# Fitting a nanobody to a helical face of bacteriohemerythrin

A protein surface that mixes charged and nonpolar side chains poses a chemical problem: a binder must cover the nonpolar groups without stripping water from charges it cannot pair. The site considered here, on bacteriohemerythrin from *Methylococcus capsulatus*, was of this kind. Its helices presented methionine, tyrosine and valine among aspartates, lysines and glutamines.

Target sequence: MALMTWTAAEFGTNVGFADDQHKTIFDMVNKLHDTAATGNRSEIGKQLDALIDYVVMHFKSEETEMQKKGYADFAAHKAEHDKLVGVCADLQKKFHAGEAEVNQDTTRFVRDWLVNHIPKVDKLYGPCLSA

Starting nanobody sequence: QWQLVESGGGLVQAGGSLRLSCTASGFTVSDYIMGWYRQTAGNEREWVAFILRNGGTHYADSVKGRFTISRDNAKNTVYLQMNSLKPEDTAVYYCAAISAADPYNDHWGQGTPVTVSS

Predicted structure:
């Protein structure tokens, strides 16, 4: 059973690029979740790096569109993004230095962040960005 | 120290093509997420295309199918091939280097202006 399943009812934002990128993030988190259980550090590192890069790119895509459309809560939304990116960057640095591990609790943390952020925060930009 | 220098901008007729280049010095382009943004007068910058460290490419809906981002590691250069240009593509185009390790400080070039006349 996959750790995360994207559904329009729960996660749809009415913004096409965002929905597509969210689906991709779910797939990457699911893949990393399964790989983390194997303990293969080389493969975990590759997938961690790819996931973090994709998330950074995804946040830039959302933030740019929010600014372009004049979304009123842009600053607060970006602050949530910046906080996660900081946590991820710190983990990434420590992982490659041999000072931290990435396990299934790591991917559950990312899942928990996403399931609170997308329905409660991302959906709010839907009316502005889809107009 | 570190620089990104864009080139290849200019005046072109609608339907035409341009290739923008972004050459880095002081760092290696393949160590970063590289992106192209554009800005019209009085507006915020908007993203156009990204190339990730693993080579994956992503495009804004407004340019999908017309623009291609690519990377030449031997030349430490990122390109934006812009085809089927429209007047609404008129902007200053900026290259950026982005890293999760420094999430508060993207690195930008000076920009190269592109004008698409009808």
């Amino acid at each position: 059973m996959a750790l995360m399943t994207w559904t329009a009812a729960e996660f749809g934002t009415n913004v096409g690029f965002a929905d597509d990128q969210h689906k991709t993030i779910f797939d990457m988190v699911n893949k990393l979740h399964d790989t983390a259980a194997t303990g293969n550090r080389s493969e975990i590192g590759k997938q961690l790096d790819a996931l973090i890069d994709y998330v950074v790119m995804h946040f830039k895509s959302e933030e740019t569109e929010m600014q372009k459309k004049g979304y009123a809560d842009f600053a607060a939304h970006k602050a949530e993004h910046d906080k996660l990116v900081g946590v991820c960057a710190d983990l990434q640095k420590k992982f490659h230095a041999g000072e931290a591990e990435v396990n299934q609790d790591t991917t559950r943390f990312v899942r928990d962040w996403l399931v609170n952020h997308i329905p409660k925060v991302d959906k709010l930009y839907g009316p502005c960005l889809s107009a | 120290q570190w620089q990104l220098v864009e080139s290849g901008g200019g005046l072109v007729q609608a339907g035409g093509s341009l290739r923008l280049s972004c050459t880095a010095s002081g760092f290696t382009v393949s160590d970063y997420i590289m992106g192209w943004y554009r800005q019209t007068a009085g507006n915020e910058r908007e993203w156009v295309a990204f190339i990730l460290r693993n080579g994956g490419t992503h495009y804004a809906d407004s340019v999908k199918g017309r623009f291609t981002i690519s990377r030449d590691n031997a030349k430490n250069t990122v390109y934006l091939q812009m085809n089927s240009l429209k007047p609404e593509d008129t902007a200053v185009y900026y290259c950026a280097a982005i890293s999760a390790a420094d999430p508060y400080n993207d690195h930008w070039g000076q920009g190269t202006p592109v004008t698409v006349s009808s």

Residues were numbered sequentially along each chain, not by an antibody scheme. All structures and binding effects were computed rather than measured, and may be mistaken. Each mutant was made from, and compared with, the best design at that point, called the parent.

## 1. His58Asn/Ile98Asp/Ser99Thr

The mutant His58Asn/Ile98Asp/Ser99Thr was predicted to bind better than the starting design and became the parent. In CDR2, His58 had rested against target Tyr54 and Met57; Asn58 stayed against Met57 and formed hydrogen bonds to target Gln21 and Tyr54. In CDR3, Asp98 preserved the isoleucine's contact with target Lys60 and added a salt bridge to it. Thr99 only grazed target Val56, where serine had made no lasting contact. The new polar interactions plausibly helped, but the three contributions could not be separated.

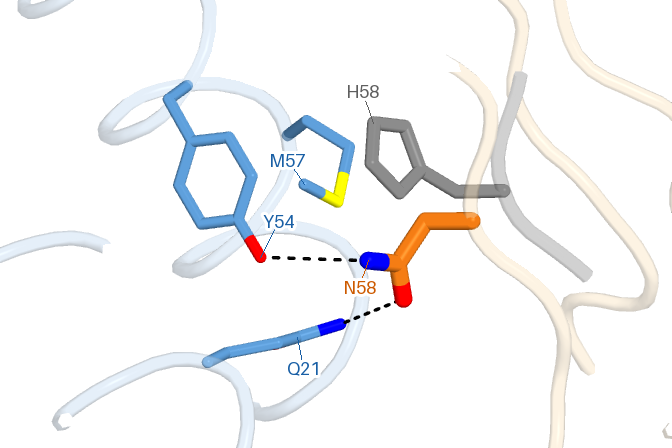
His58Asn beside target Gln21, Tyr54 and Met57, with the old side chain in gray, the new one in orange and target residues in blue. In every panel, a dashed line is a polar contact in that particular model; some don't hold up in repeat predictions, and the text doesn't count them.

## 2. Leu52Phe/Asp98Thr

Predicted affinity rose with Leu52Phe/Asp98Thr, and both mutations were carried forward. Leu52 in CDR2 had lain against target Tyr54 and Met57, and the larger phenylalanine also reached Asp53. Thr98 gave up the salt bridge to target Lys60 and touched Met57 instead, while binder Ile33 traded target Val56 for Met57. Neither mutation could be credited alone, although the pair showed that a design could lose a salt bridge and still improve.

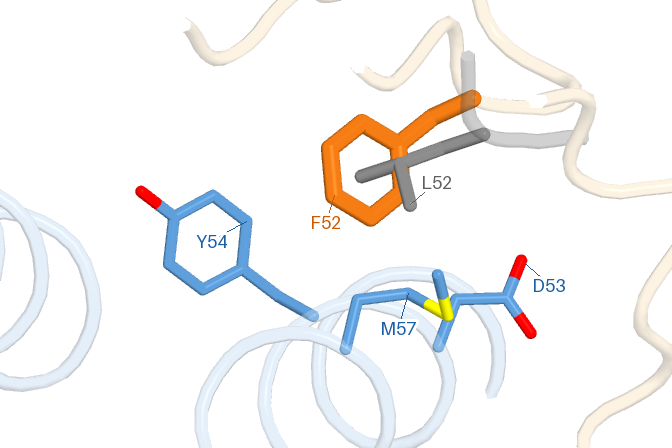
Leu52Phe with target Asp53, Tyr54 and Met57.

## 3. Asn58Glu/Thr98Phe

The pair Asn58Glu/Thr98Phe was predicted to be beneficial and supplied the next parent. Asn58 had by this stage been hydrogen-bonded only to target Tyr54, whereas Glu58 bonded to both Gln21 and Tyr54 and lay along Tyr54 and Met57. At binder position 98, the contact moved from target Met57 back to Lys60. A carboxylate can accept hydrogen bonds from both an amide and a phenol, and an aromatic ring can cover the methylene groups of lysine, so either mutation could have contributed.

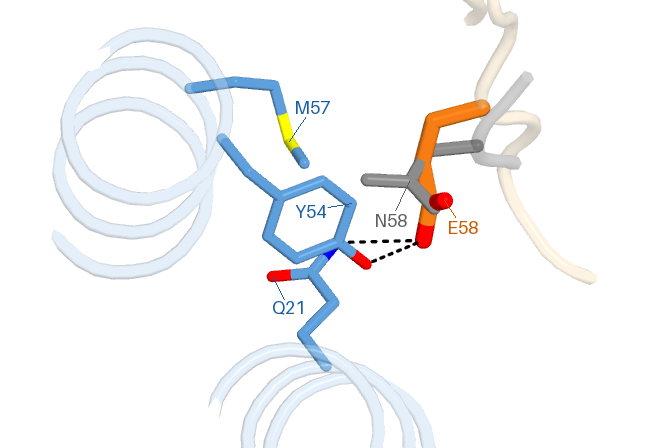
Asn58Glu with target Gln21, Tyr54 and Met57.

## 4. Ala100Met

Ala100Met was predicted to be strongly deleterious and was discarded. The CDR3 alanine had sat just within reach of target Ile52, Val56, Val85, Ala89 and Gln92. Methionine made firmer contact with Ile52, Val56 and Ala89, but elsewhere binder Glu58 lost its hydrogen bond to target Gln21, and binder Tyr37 and Trp47 parted from target Thr64 and Phe17, respectively. The longer side chain may have been too large for this space, fitting only at the expense of the wider interface.

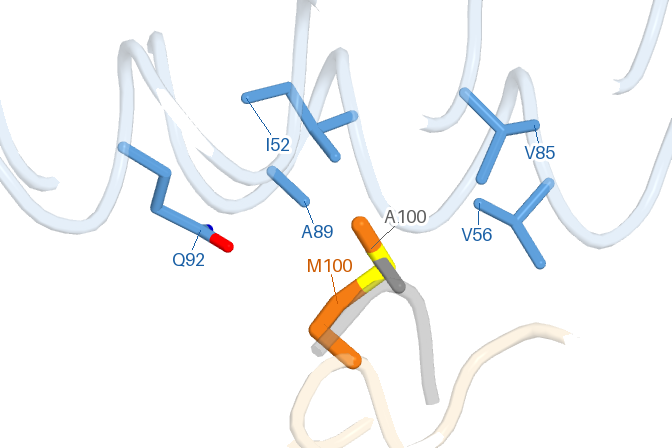
Ala100Met among target Ile52, Val56, Val85, Ala89 and Gln92.

## 5. Tyr104Asp

Predicted affinity was essentially unchanged by Tyr104Asp, so the parent was retained. The CDR3 tyrosine had merely brushed target Asp82, and aspartate found no stable partner. Tolerance of so different a side chain suggested that this position contributed little.

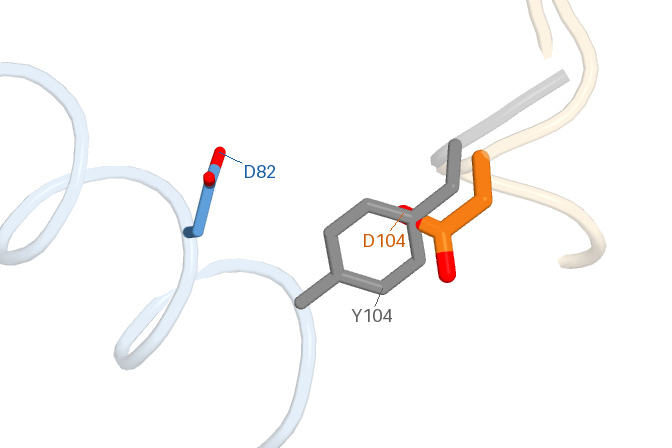
Tyr104Asp with target Asp82.

## 6. Asp106Tyr

The Asp106Tyr mutant was expected to be a much weaker binder and was not kept. Asp106 in CDR3 had formed a salt bridge with target Lys60. Tyrosine still touched that lysine and hydrogen-bonded to it, but offered no countercharge. Binder Ile33, Tyr37 and Glu44 also lost their respective contacts with target Val56, Thr64 and Lys68, although binder Asp61 gained some with target Gly16 and Phe17. The likeliest reading was that a neutral hydrogen bond could not replace this ion pair, with the ring's bulk perhaps adding to the cost.

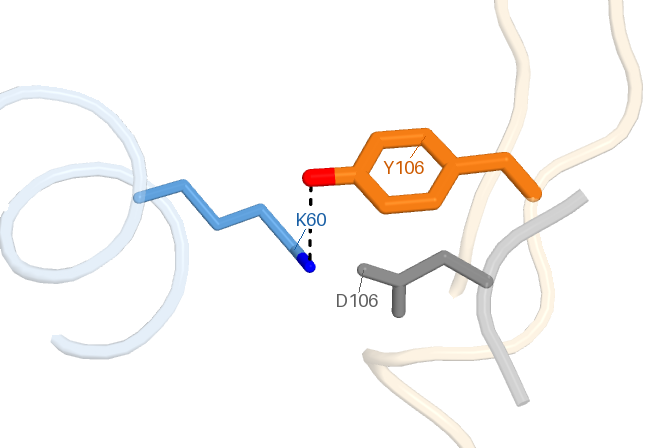
Asp106Tyr with target Lys60.

## 7. Phe52Leu

The reversion Phe52Leu slightly increased predicted affinity and was adopted. Leucine retained the contacts with target Tyr54 and Met57 and gave up the one with Asp53, which had apparently been of little value. This hinted that the gain in mutant 2 had come from Asp98Thr, although the binder had since changed at positions 58 and 98.

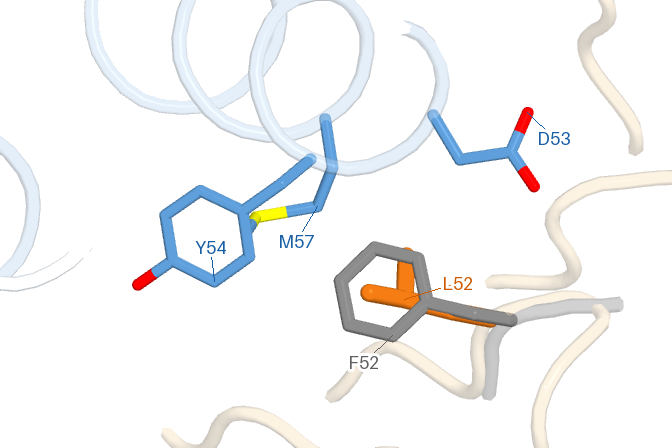
Phe52Leu with target Asp53, Tyr54 and Met57.

## 8. Glu58Asn

With Glu58Asn, predicted affinity probably fell, and the parent kept its glutamate. Asparagine preserved the hydrogen bonds to target Gln21 and Tyr54 and the contact with Met57, but no longer packed against Tyr54. Binder Ile33 and Tyr37 lost target Val56 and Thor64, while binder Trp47 gained target Glu65. Because both hydrogen bonds survived, any penalty presumably arose from the missing charge or the shorter side chain.

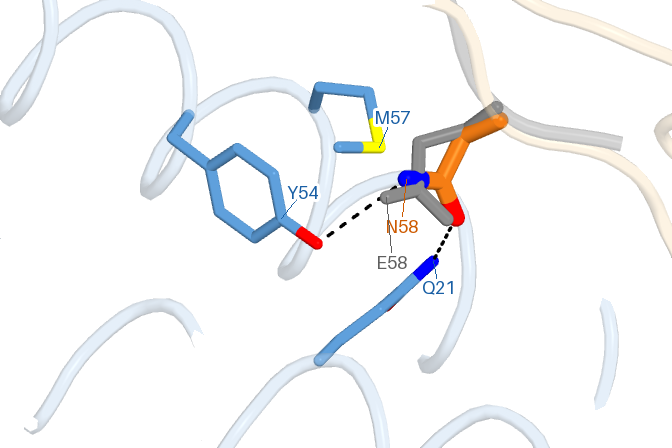
Glu58Asn with target Gln21, Tyr54 and Met57.

## 9. Glu58Asp

Glu58Asp was predicted to be neutral and was not carried forward. Aspartate held the hydrogen bond to target Gln21 and the contact with Met57, but lost both of glutamate's interactions with Tyr54. Although about as short as asparagine, it matched the parent, which tentatively suggested that negative charge mattered more here than length or the bond to Tyr54.

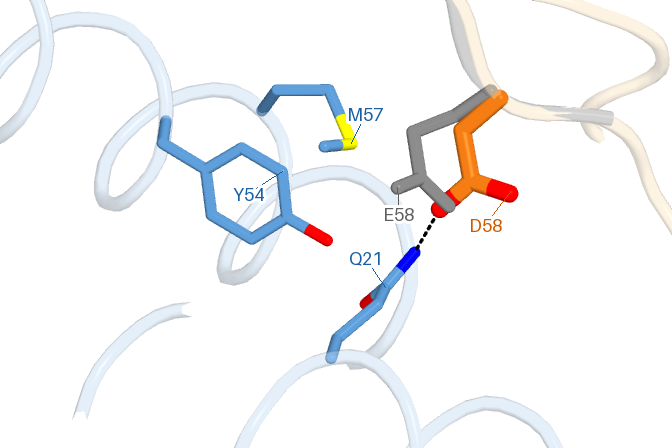
Glu58Asp with target Gln21, Tyr54 and Met57.

## 10. Asp106Glu

The Asp106Glu mutant was predicted to bind about as well as the parent, which stayed in place. The salt bridge to target Lys60 survived the extra methylene group. Binder Ile33 and Tyr37 lost target Val56 and Thor64, as they had with Asp106Tyr, but without an evident net cost. That comparison supported charge as the important property at position 106.

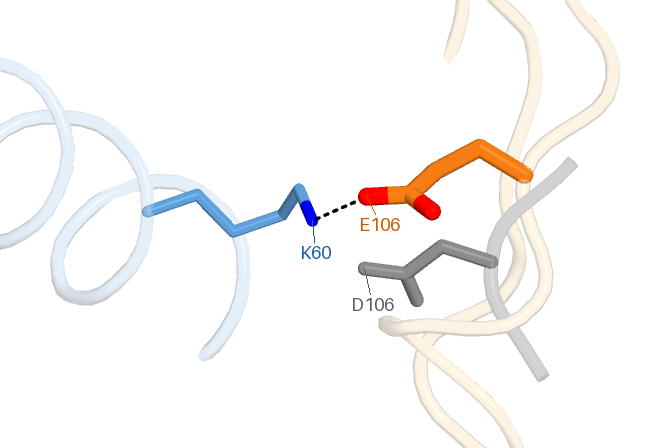
Asp106Glu with target Lys60.

## 11. Glu58Thr/Phe98Tyr

Predicted affinity decreased with Glu58Thr/Phe98Tyr, and neither mutation was retained. Thr58 kept the hydrogen bond to target Gln21 and the contact with Met57 but lost Tyr54, while Tyr98 lay against target Lys60 as phenylalanine had. Threonine thus made the same contacts as the tolerated aspartate, without its charge. This fitted a preference for an acid at position 58, although the added hydroxyl at position 98 could also have been responsible.

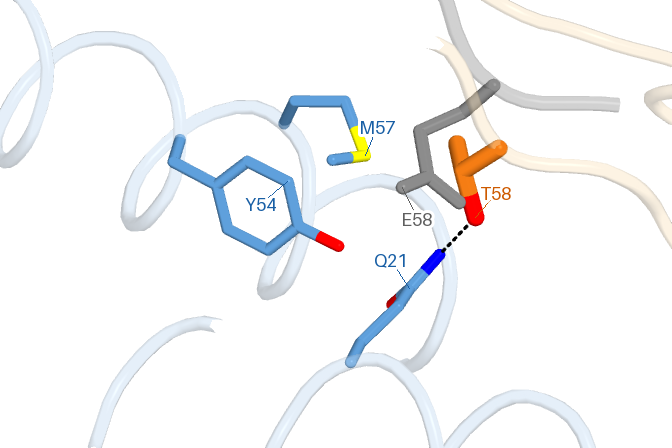
Glu58Thr with target Gln21, Tyr54 and Met57.

## 12. Tyr32Phe/Tyr104Gly

The combination Tyr32Phe/Tyr104Gly was predicted to be neutral, leaving the parent unchanged. Neither binder position 32, in CDR1, nor position 104 had a persistent contact with the target before or after mutation. Together with Tyr104Asp, the result implied that the ring at position 104 was dispensable in the modelled interface.

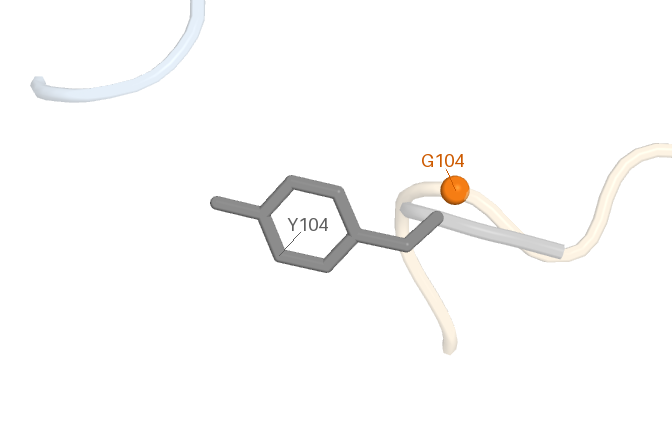
Tyr104Gly, with no target residue near enough to be drawn.

## 13. Ile33His/Leu52Lys

Predicted affinity fell sharply with Ile33His/Leu52Lys, and the mutant was set aside. Ile33 in CDR1 had covered target Asp53 and Val56, and Leu52 had covered Tyr54 and Met57. His33 instead touched target Ala50, Asp53, Tyr54 and Met57 and hydrogen-bonded to the Ala50 backbone, while Lys52 retained only Tyr54.

The nanobody also shifted on the target: its Tyr37 left Thr64 to hydrogen-bond with Ser61 and the Met57 backbone, and its Glu44 and Trp47 lost contact with Lys68 and Ser61. Polar replacements probably suited this largely nonpolar patch poorly despite the new contacts, but the damage could not be assigned to either one.

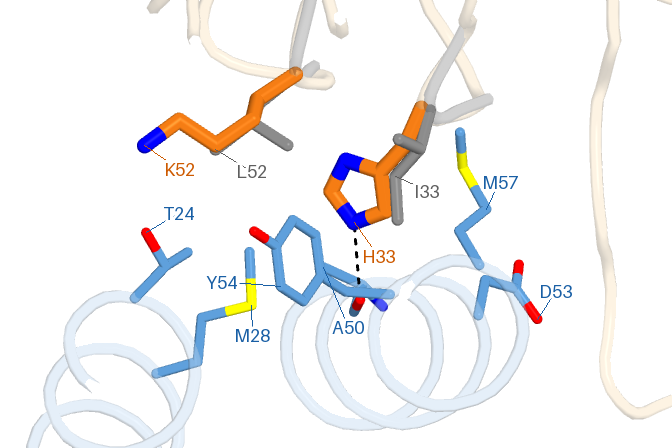
Ile33His/Leu52Lys, with the old binder laid onto the new pose, beside target Thr24, Met28, Ala50, Asp53, Tyr54 and Met57.

## 14. Ile33Val

Ile33Val left predicted affinity about the same and was not adopted. Valine, one carbon smaller, still met target Asp53 but no longer reached Val56, and binder Glu58 lost its hydrogen bond to target Gln21. Neither interaction therefore seemed essential, and a smaller branched nonpolar residue appeared sufficient at position 33.

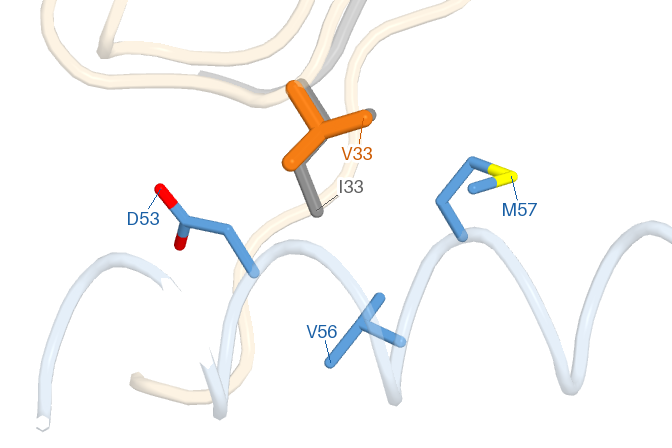
Ile33Val with target Asp53, Val56 and Met57.

## 15. Glu58Asn/Phe98Glu/Pro103Lys

The mutant Glu58Asn/Phe98Glu/Pro103Lys was predicted to bind far worse and was rejected. Asn58 kept the hydrogen bonds to target Gln21 and Tyr54 but lacked glutamate's charge. Glu98 added a salt bridge to the existing contact with target Lys60. In CDR3, Pro103 had rested on target Val85; lysine maintained that contact and paired with target Asp82, but also approached the like charge of target Lys78.

Two new salt bridges thus accompanied a large predicted loss. Repulsion, the cost of desolvating the new charges, the loss of proline's rigidity and the probable penalty of Glu58Asn were all possible causes, and this mutant could not distinguish among them.

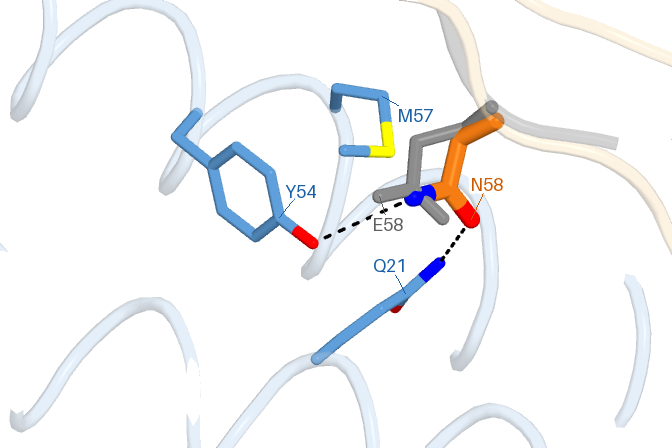
Glu58Asn in the triple mutant, with target Gln21, Tyr54 and Met57.

## The final design and the preferences of the site

The best design was mutant 7, which differed from the start by His58Glu/Ile98Phe/Ser99Thr. It was expected to be a far stronger binder than the starting nanobody, and its interface was modelled with confidence.

Final sequence: QWQLVESGGGLVQAGGSLRLSCTASGFTVSDYIMGWYRQTAGNEREWVAFILRNGGTEYADSVKGRFTISRDNAKNTVYLQMNSLKPEDTAVYYCAAFTAADPYNDHWGQGTPVTVSS

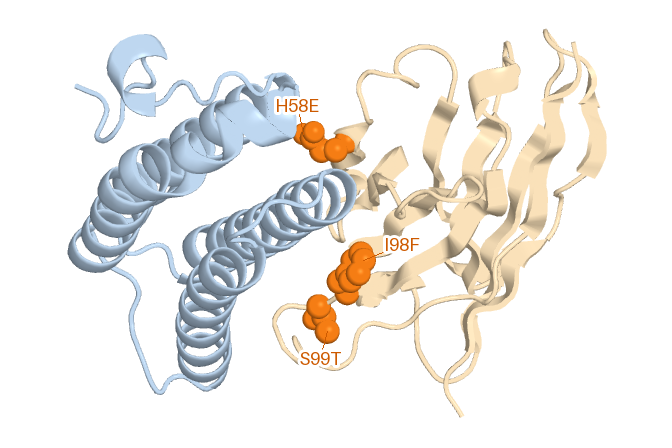
The whole final complex, with the target in pale blue, the binder in pale orange and side chains that differ from the start as orange spheres.

The predictions favored nonpolar cover for target Tyr54, Val56 and Met57. Binder Ile33, Phe50 and Leu52 provided it, with valine acceptable at 33 and leucine slightly preferred to phenylalanine at 52. Beside this patch, they leaned toward glutamate or aspartate at binder position 58, facing target Gln21. Target Lys60 was best served by an acid of either length at binder position 106, accompanied by Phe98, although neither Phe98 nor Thr99 was tested in isolation.

Other contacts completed the modelled interface without being individually probed. Binder Arg53 and Glu46 formed salt bridges with target Asp53 and Lys68, and binder Pro103 rested on target Val85. The framework residues Tyr37, Glu44 and Trp47 together covered target Phe17, Ser61, Thr64, Gln67 and Lys68. Binder positions 32 and 104 tolerated the changes tried.

The predictions disfavored enlarging binder Ala100 to methionine, replacing the acid at 106 with tyrosine, and placing polar or charged residues at 33 and 52 together. Extra salt bridges were no guarantee of improvement. What they favored was a compact nonpolar center, a small residue at position 100 and acidic side chains at positions 58 and 106.